Our target is a TfoX N-terminal domain-containing protein from Rhodospirillales: MNDHKDSFSQYILEQLAPLGELKIGRFFGGKSIKYQNKQFCMLMKNRLYFRVSRNNLSDYLDNGSEPFSYLTKNGRVQVKKYYEVPADVLDDIDALRTWAKRAIEAAFK

Our starting binder is this nanobody: QLQLVESGGGLVQAGGSMRLSCAASRNFEKLIVGWHRQAPGKQRELVAKIFGGMIEYADSVKGRFTISRDNTKNTVYLQMNSLKVEDTAVYYCAAERIDGDDEYWGQGTQVTVSS

Predicted complex (target, then binder):
Amino acid sequence: MNDHKDSFSQYILEQLAPLGELKIGRFFGGKSIKYQNKQFCMLMKNRLYFRVSRNNLSDYLDNGSEPFSYLTKNGRVQVKKYYEVPADVLDDIDALRTWAKRAIEAAFK
Amino acid sequence: QLQLVESGGGLVQAGGSMRLSCAASRNFEKLIVGWHRQAPGKQRELVAKIFGGMIEYADSVKGRFTISRDNTKNTVYLQMNSLKVEDTAVYYCAAERIDGDDEYWGQGTQVTVSS
């Protein structure tokens, strides 16, 4: 367990706390975050990914964000329901919380 | 709908080995697949999971257990070596979507490690 090395995750959890009761899970050396049992967020290698649907995807595409992906023996696999949160959004607490609310909505569809 | 069927459980002496198998009713390549266990009176806990090239183990089984998968057979395996009495539990195969809350569970197989 590397909780002492995960200050980025602590910062994100603190900033998102006003959204309500959040549940944290483990995800292959990273973390997942759920609101009311629906996953809307992944934290991986100091990068933040939010859940998207057709209602909020354009926000990410307009900012040049890419989906979460990982490399396998058979090539790159994309997880297109999660996109990286832009740096400008990370630096703006009000924007971060607004985009997180939209990610929660996307998880509930 | 995805169905998961475990096999390979039973009685084994401490120090012994056992291999569990979990057959999926269809392709599970894009799912997180793994094993959980529940000992009597305890909460269900992760044992091992695999997704693409990524593998995660519970600390209590590292170095003794190995998870692997065969996508051509839609099967995930748990090789359990150096078994301890503390490993006694019902072992469940589970699959979940990385992008959602959907979970699929097998009915479990008993593993009993005798001293």
């Amino acid at each position: 367990m590397n909780d002492h090395k995960d200050s980025f995750s602590q910062y994100i959890l603190e900033q998102l706390a006003p959204l309500g009761e959040l549940k944290i899970g483990r995800f292959f050396g990273g973390k997942s975050i759920k609101y009311q049992n629906k996953q809307f967020c992944m934290l991986m290698k100091n990068r933040l990914y939010f859940r998207v649907s057709r209602n909020n995807l354009s926000d990410y595409l307009d900012n040049g964000s890419e989906p979460f992906s990982y490399l396998t023996k058979n090539g790159r696999v994309q997880v297109k329901k999660y996109y990286e949160v832009p740096a400008d959004v990370l630096d703006d607490i009000d924007a971060l919380r607004t985009w997180a609310k939209r990610a929660i909505e996307a998880a509930f569809k | 709908q995805l169905q998961l069927v475990e096999s390979g459980g039973g009685l084994v002496q401490a120090g012994g080995s056992m291999r569990l198998s979990c057959a999926a009713s269809r392709n599970f390549e894009k799912l997180i697949v793994g094993w959980h266990r529940q000992a009597p009176g305890k909460q269900r806990e992760l044992v091992a999971k695999i997704f693409g090239g990524m593998i995660e183990y519970a600390d209590s089984v590292k170095g003794r257990f190995t998870i692997s998968r065969d996508n051509t057979k839609n099967t995930v395996y748990l090789q359990m070596n150096s078994l301890k009495v503390e490993d006694t539990a019902v072992y469940y195969c589970a699959a979940e979507r990385i992008d959602g809350d959907d979970e699929y569970w097998g009915q479990g197989t008993q593993v009993t490690v005798s001293s």

The site is built mostly from target strands, with neighbouring loops. The binder's I32 in CDR1, and its K49, F51, M54 and E56 in CDR2, gather around target F28. In CDR3, I98 lies against target F27, M42, F68 and V79, and D99 meets target R51, K81 and Y82. Numbering runs sequentially along each chain and follows no antibody scheme. All the structures and binding effects we discuss are computed, and none is measured.

We begin with I55T, in the binder's CDR2, where the isoleucine only grazes target F28. With I55T, the predicted hold on the target is about the same. Threonine grazes F28 too, so this side chain probably contributes little. The starting design remains the running best.

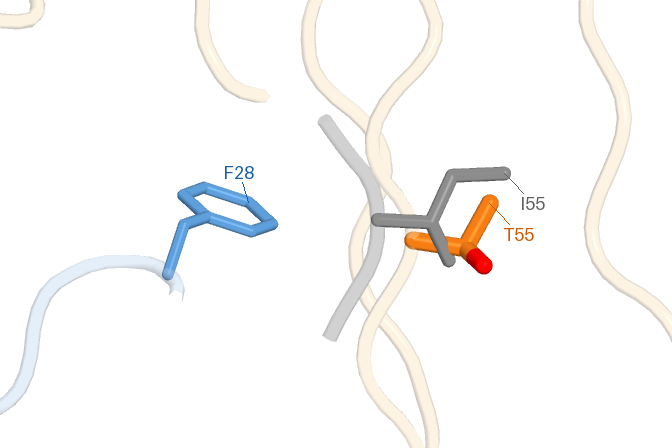
I55T beside target F28, with the old side chain in gray, the new one in orange and target residues in blue. These views use one predicted model apiece and draw its polar contacts as dashes; only those that persist from model to model count as bonds in the text.

Next is I50L, at another CDR2 isoleucine that just brushes target F28. The model says I50L leaves the interface essentially intact. Leucine, an isomer of isoleucine, makes the same marginal contact, and we leave it behind.

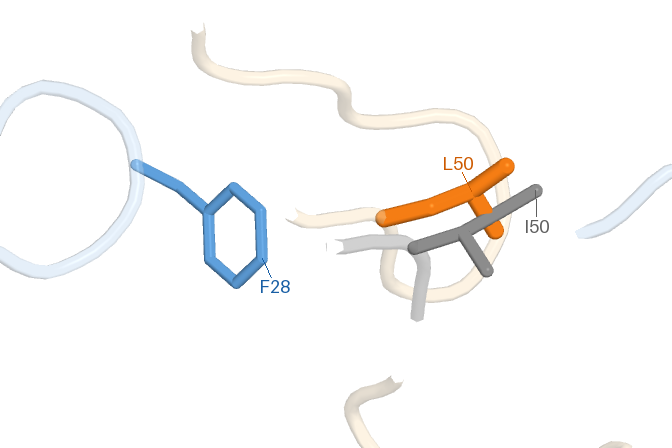
I50L beside target F28.

In CDR1, E29F replaces a glutamate at the fringe of target N74. In this mutant, predicted recognition is about equal to that of the running best. The ring finds no lasting partner, which may explain the result, although binder I98 picks up target Y70. We keep E29.

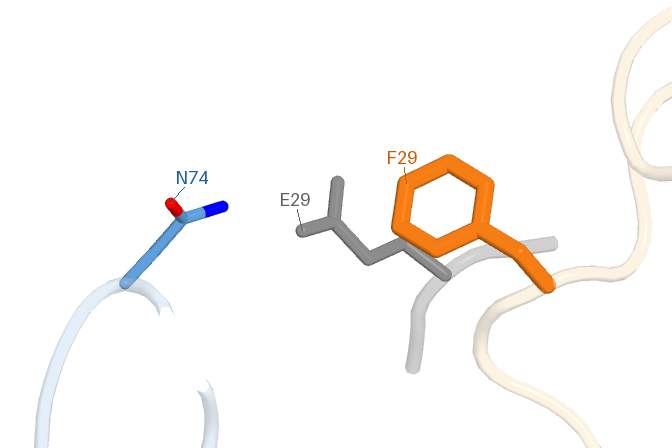
E29F near target N74.

G53L puts a side chain on a CDR2 glycine that has no stable contact with the target. If we introduce it, we see tighter binding in the model. The leucine rests against target L71 and T72, and its backbone hydrogen-bonds to the backbone of L71. Nonpolar contact and main-chain pairing probably work together to fasten CDR2 to this strand. The G53L mutant becomes the running best.

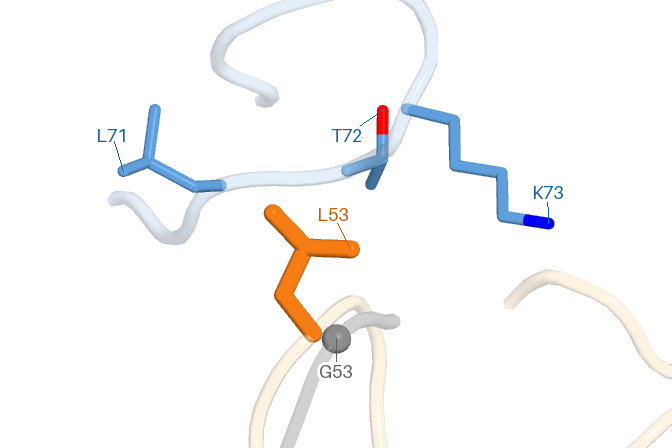
G53L with target L71, T72 and K73.

L53Y exchanges that leucine, with its contacts to target L71 and T72, for tyrosine. For predicted binding, the mutation is harmful. Tyrosine lies against T72 and K73, and the backbone bond to L71 is gone. The larger ring seems unable to settle while the main chains stay paired, so L53 stays.

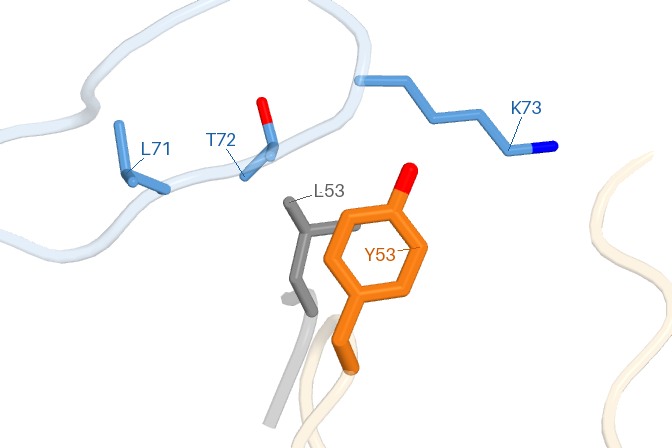
L53Y with target L71, T72 and K73.

Now take F51L, where the binder's phenylalanine touches target F28 and Y70. With F51L, the modelled hold tightens. Leucine keeps both partners, and binder M54 now reaches Y70 as well. A smaller hydrophobic side chain may let CDR2 fit more closely against these rings. The running best is now G53L+F51L.

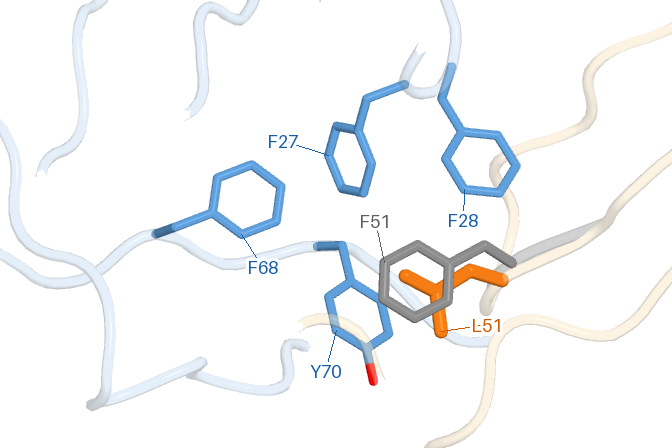
F51L among target F27, F28, F68 and Y70.

L51Y puts a ring in place of that leucine, next to target F28 and Y70. The model says this weakens the interface. Tyrosine touches both and adds target F27, so reaching more residues does not guarantee a better fit. As with phenylalanine, a ring may be too bulky here, and burying the hydroxyl may add a cost. We keep L51.

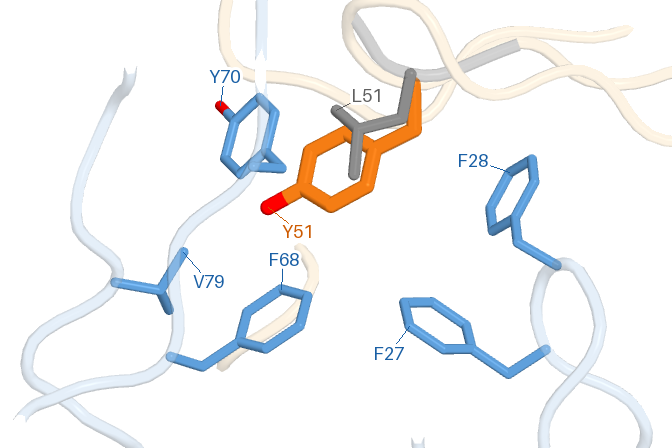
L51Y among target F27, F28, F68, Y70 and V79.

K49R changes a CDR2 lysine that lies along target F28 and hydrogen-bonds to the backbone of target R26. In this mutant, computed recognition roughly matches the running best. Arginine makes the same contacts, presumably because it also offers a long stem ending in a hydrogen-bond donor. K49 stays.

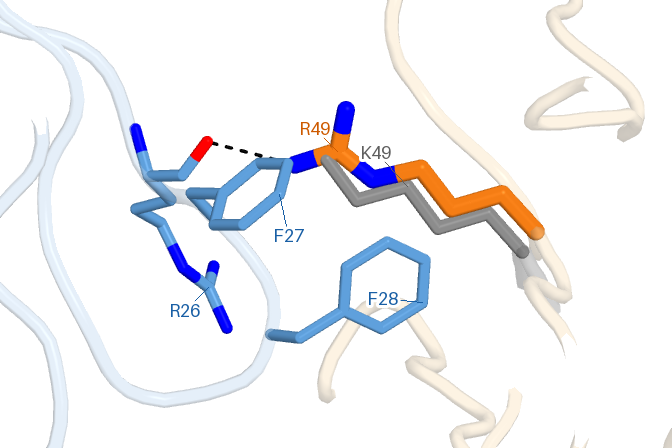
K49R with target R26, F27 and F28.

In CDR3, D99N alters an aspartate that touches target K81 and bonds through its own backbone to target R51. If we introduce it, predicted binding holds steady. Asparagine keeps those contacts, leans on R51 and adds a backbone hydrogen bond to target Y82. The negative charge appears dispensable, but removing it brings no clear gain, and we keep D99.

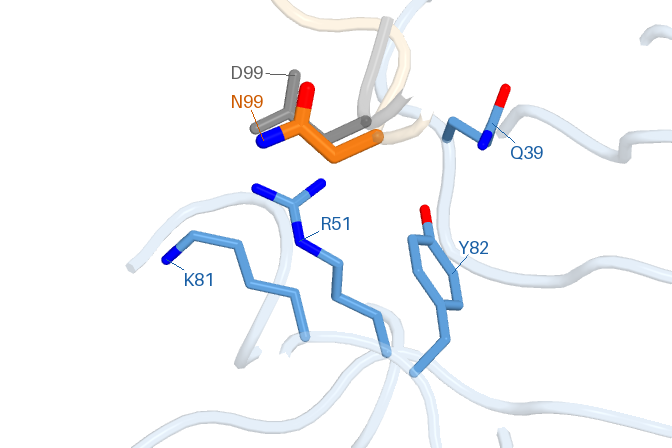
D99N with target Q39, R51, K81 and Y82.

Next door is I98P. In the running best, this isoleucine contacts target F27, Y70 and V79, and its backbone bonds to target Q39. For predicted binding, I98P is beneficial. Proline retains only V79, but elsewhere binder K30 meets target V77, binder D99 rests against target Y82, and binder D101 forms a salt bridge with target K81. Proline restricts the backbone, so it may hold CDR3 in a shape that serves its neighbours. We carry forward G53L+F51L+I98P.

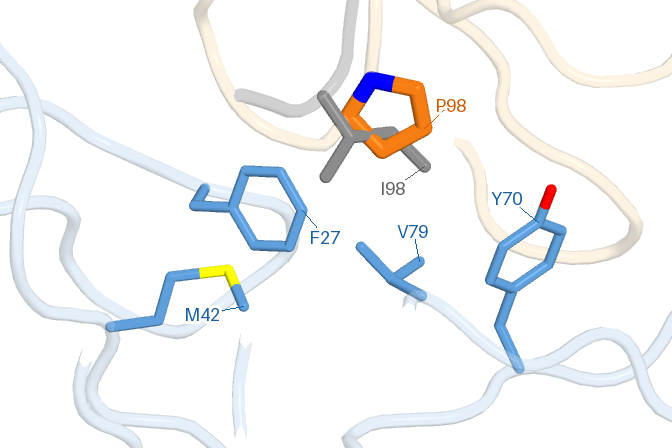
I98P with target F27, M42, Y70 and V79.

G100F adds a ring to a CDR3 glycine that only skims target Q39. With G100F, the predicted hold loosens. Phenylalanine reaches target F27, Q39, M42 and Y82, but binder D99 loses both its backbone bond and its close contact with Y82. The ring seems to gain its place at its neighbour's expense, and G100 stays.

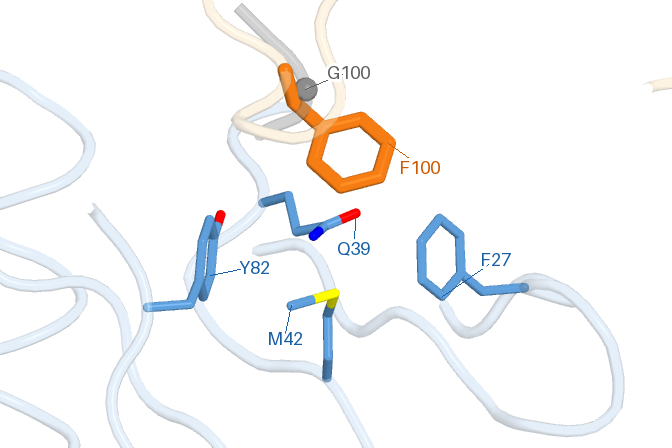
G100F with target F27, Q39, M42 and Y82.

D99E lengthens the binder's aspartate, which now touches target K81 and Y82 and bonds through its backbone to target R51 and Y82. The model says the interface is about as strong as before. Glutamate keeps all this, adding contact with target V79 and a backbone bond to target Q39. Aspartate, asparagine and glutamate may fare alike because the hydrogen bonds come from the main chain. We stay with D99.

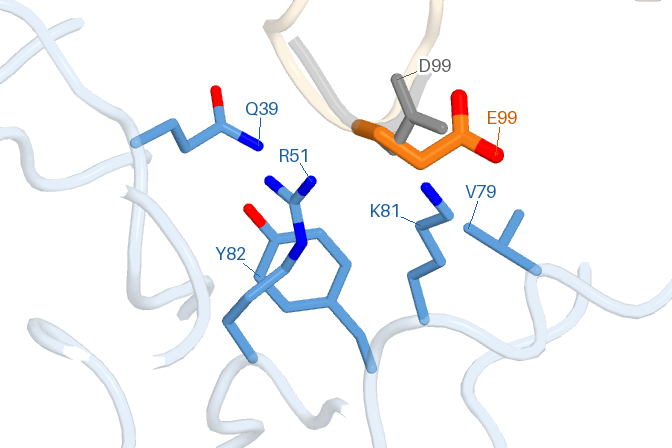
D99E with target Q39, R51, V79, K81 and Y82.

Back in CDR2, K49F replaces the lysine that flanks target F28 and bonds to the backbone of target R26. In this mutant, predicted recognition is far poorer than in the running best. Phenylalanine touches target F28 and G29, but the hydrogen bond is lost and the binder shifts its position. Binder H36 and L46 move onto F28, L51 leaves F28 for target F68, and E29 and K30 lose target N74 and V77. Since arginine is tolerated, a donor at position 49 probably helps set the binder's orientation. We keep the lysine.

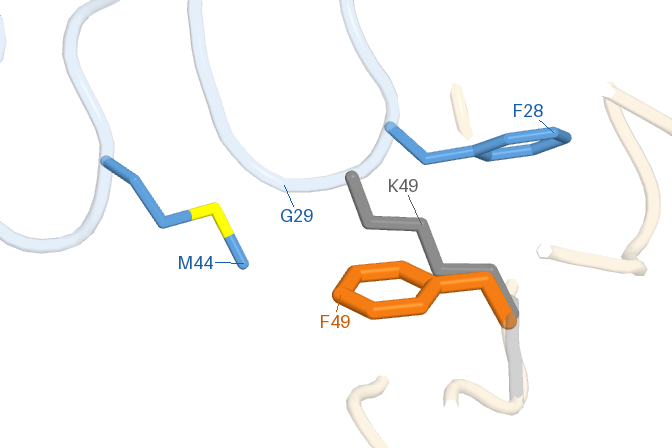
K49F with target F28, G29 and M44, with the old binder superimposed on the new pose.

We return to I55T, now on the running best, where the isoleucine still makes only glancing contact with target F28. If we introduce it, we see steady binding in the model. Threonine is just as peripheral, and we do not carry it forward.

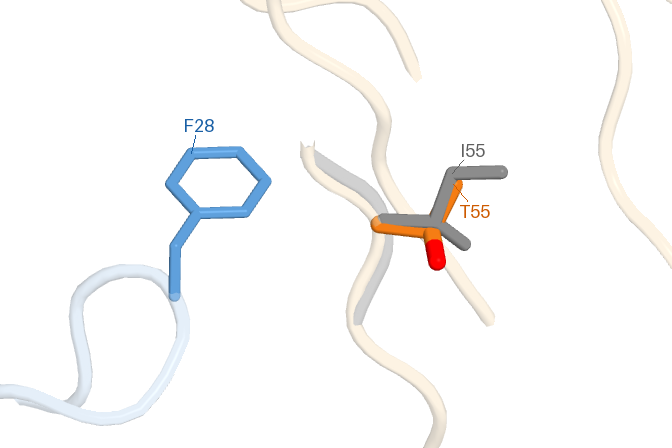
I55T in the G53L+F51L+I98P background, beside target F28.

G52L changes a CDR2 glycine in faint contact with target Y70, L71 and T72. For predicted binding, it is severely harmful. The model cannot place the binder reliably, so we have no new contacts to interpret. There may be no room for leucine, or the loop may need a backbone shape that favors glycine. G52 stays.

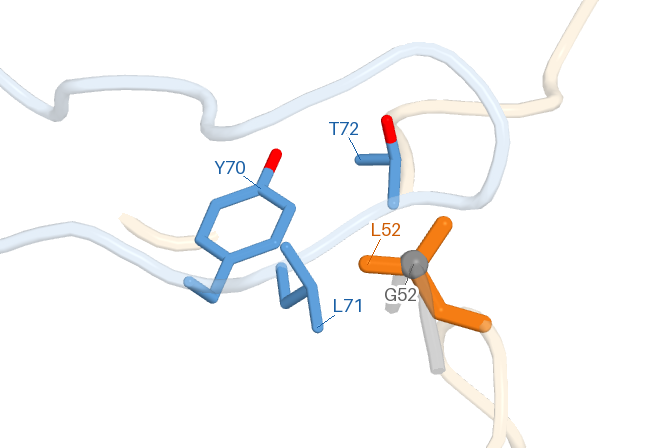
G52L with target Y70, L71 and T72.

G52D gives the same glycine, alongside target Y70 to T72, a short acidic side chain. With G52D, the computed hold loosens. Aspartate touches target T72 and bonds to the backbone of target K73. Binder L53 gains K73 but loses its main-chain bond to L71, while binder E29 and K30 lose target N74 and V77. Both replacements suggest that a side chain here disturbs the loop's fit against the strand, so we keep glycine.

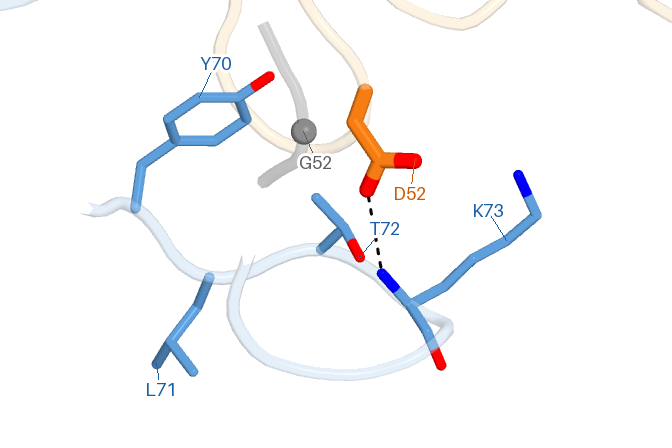
G52D with target Y70, L71, T72 and K73.

In CDR1, I32Y replaces an isoleucine nestled against target F27 and F28. The model says this greatly weakens the interface. Tyrosine touches the same residues, and binder E56 no longer rests against target R26. These contacts hardly explain so large an effect, though crowding is plausible. We keep I32.

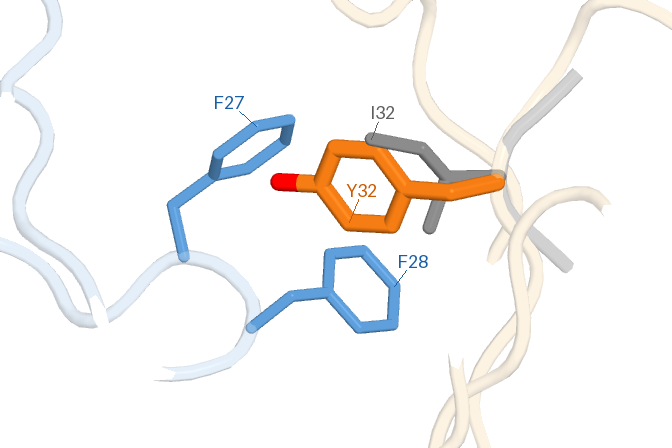
I32Y with target F27 and F28.

L51I swaps the CDR2 leucine touching target F28 and Y70 for its isomer. In this mutant, predicted recognition is poorer than in the running best. Isoleucine has the same partners, so the contacts do not tell us why. Branching closer to the backbone may fit less well, and L51 stays.

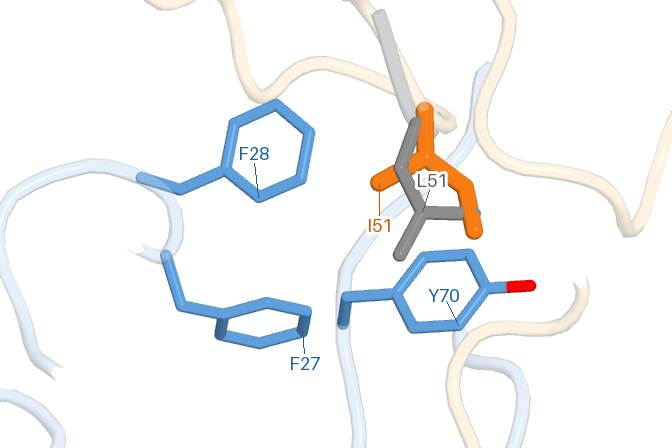
L51I with target F27, F28 and Y70.

The best design overall is G53L+F51L+I98P, with a confidently modelled interface and predicted binding far better than at the start. Here is its sequence: QLQLVESGGGLVQAGGSMRLSCAASRNFEKLIVGWHRQAPGKQRELVAKILGLMIEYADSVKGRFTISRDNTKNTVYLQMNSLKVEDTAVYYCAAERPDGDDEYWGQGTQVTVSS

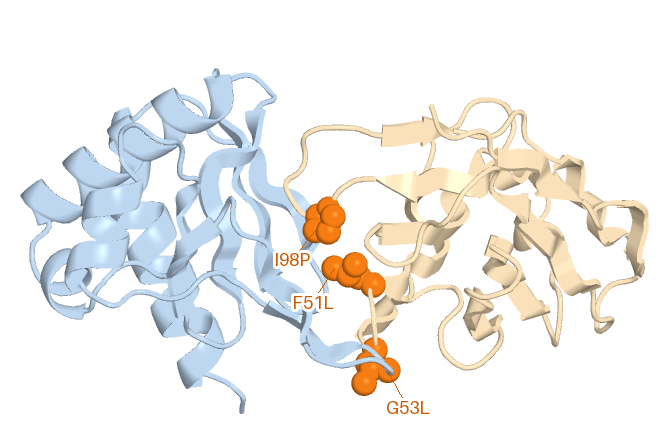
The whole final complex, with the target in pale blue, the binder in pale orange and the side chains of G53L+F51L+I98P as orange spheres.

So what does this target want from a binder? The predictions favor a close fit around target F27, F28 and Y70, with aliphatic side chains at binder positions 32 and 51, alongside M54 and E56. Isoleucine is much preferred to tyrosine at 32, and leucine is preferred to phenylalanine, tyrosine and isoleucine at 51. Position 49 calls for a long hydrogen-bond donor, lysine or arginine, that reaches the backbone of target R26. Along the target strand at L71, the favored arrangement is glycine at binder position 52 and leucine at 53, with the main chains paired.

In CDR3, the predictions favor proline at 98 and glycine at 100, with the backbone of 99 bonded to target R51 and Y82, and D101 paired with target R51 and K81. Binder positions 29, 50, 55 and 99 tolerate the mutations tried but gain nothing clear from them. The changes to avoid are aromatic rings at 32, 49, 51, 53 and 100, and side chains at 52. In these models, a new contact tends to be a poor trade when it costs a hydrogen bond involving either backbone.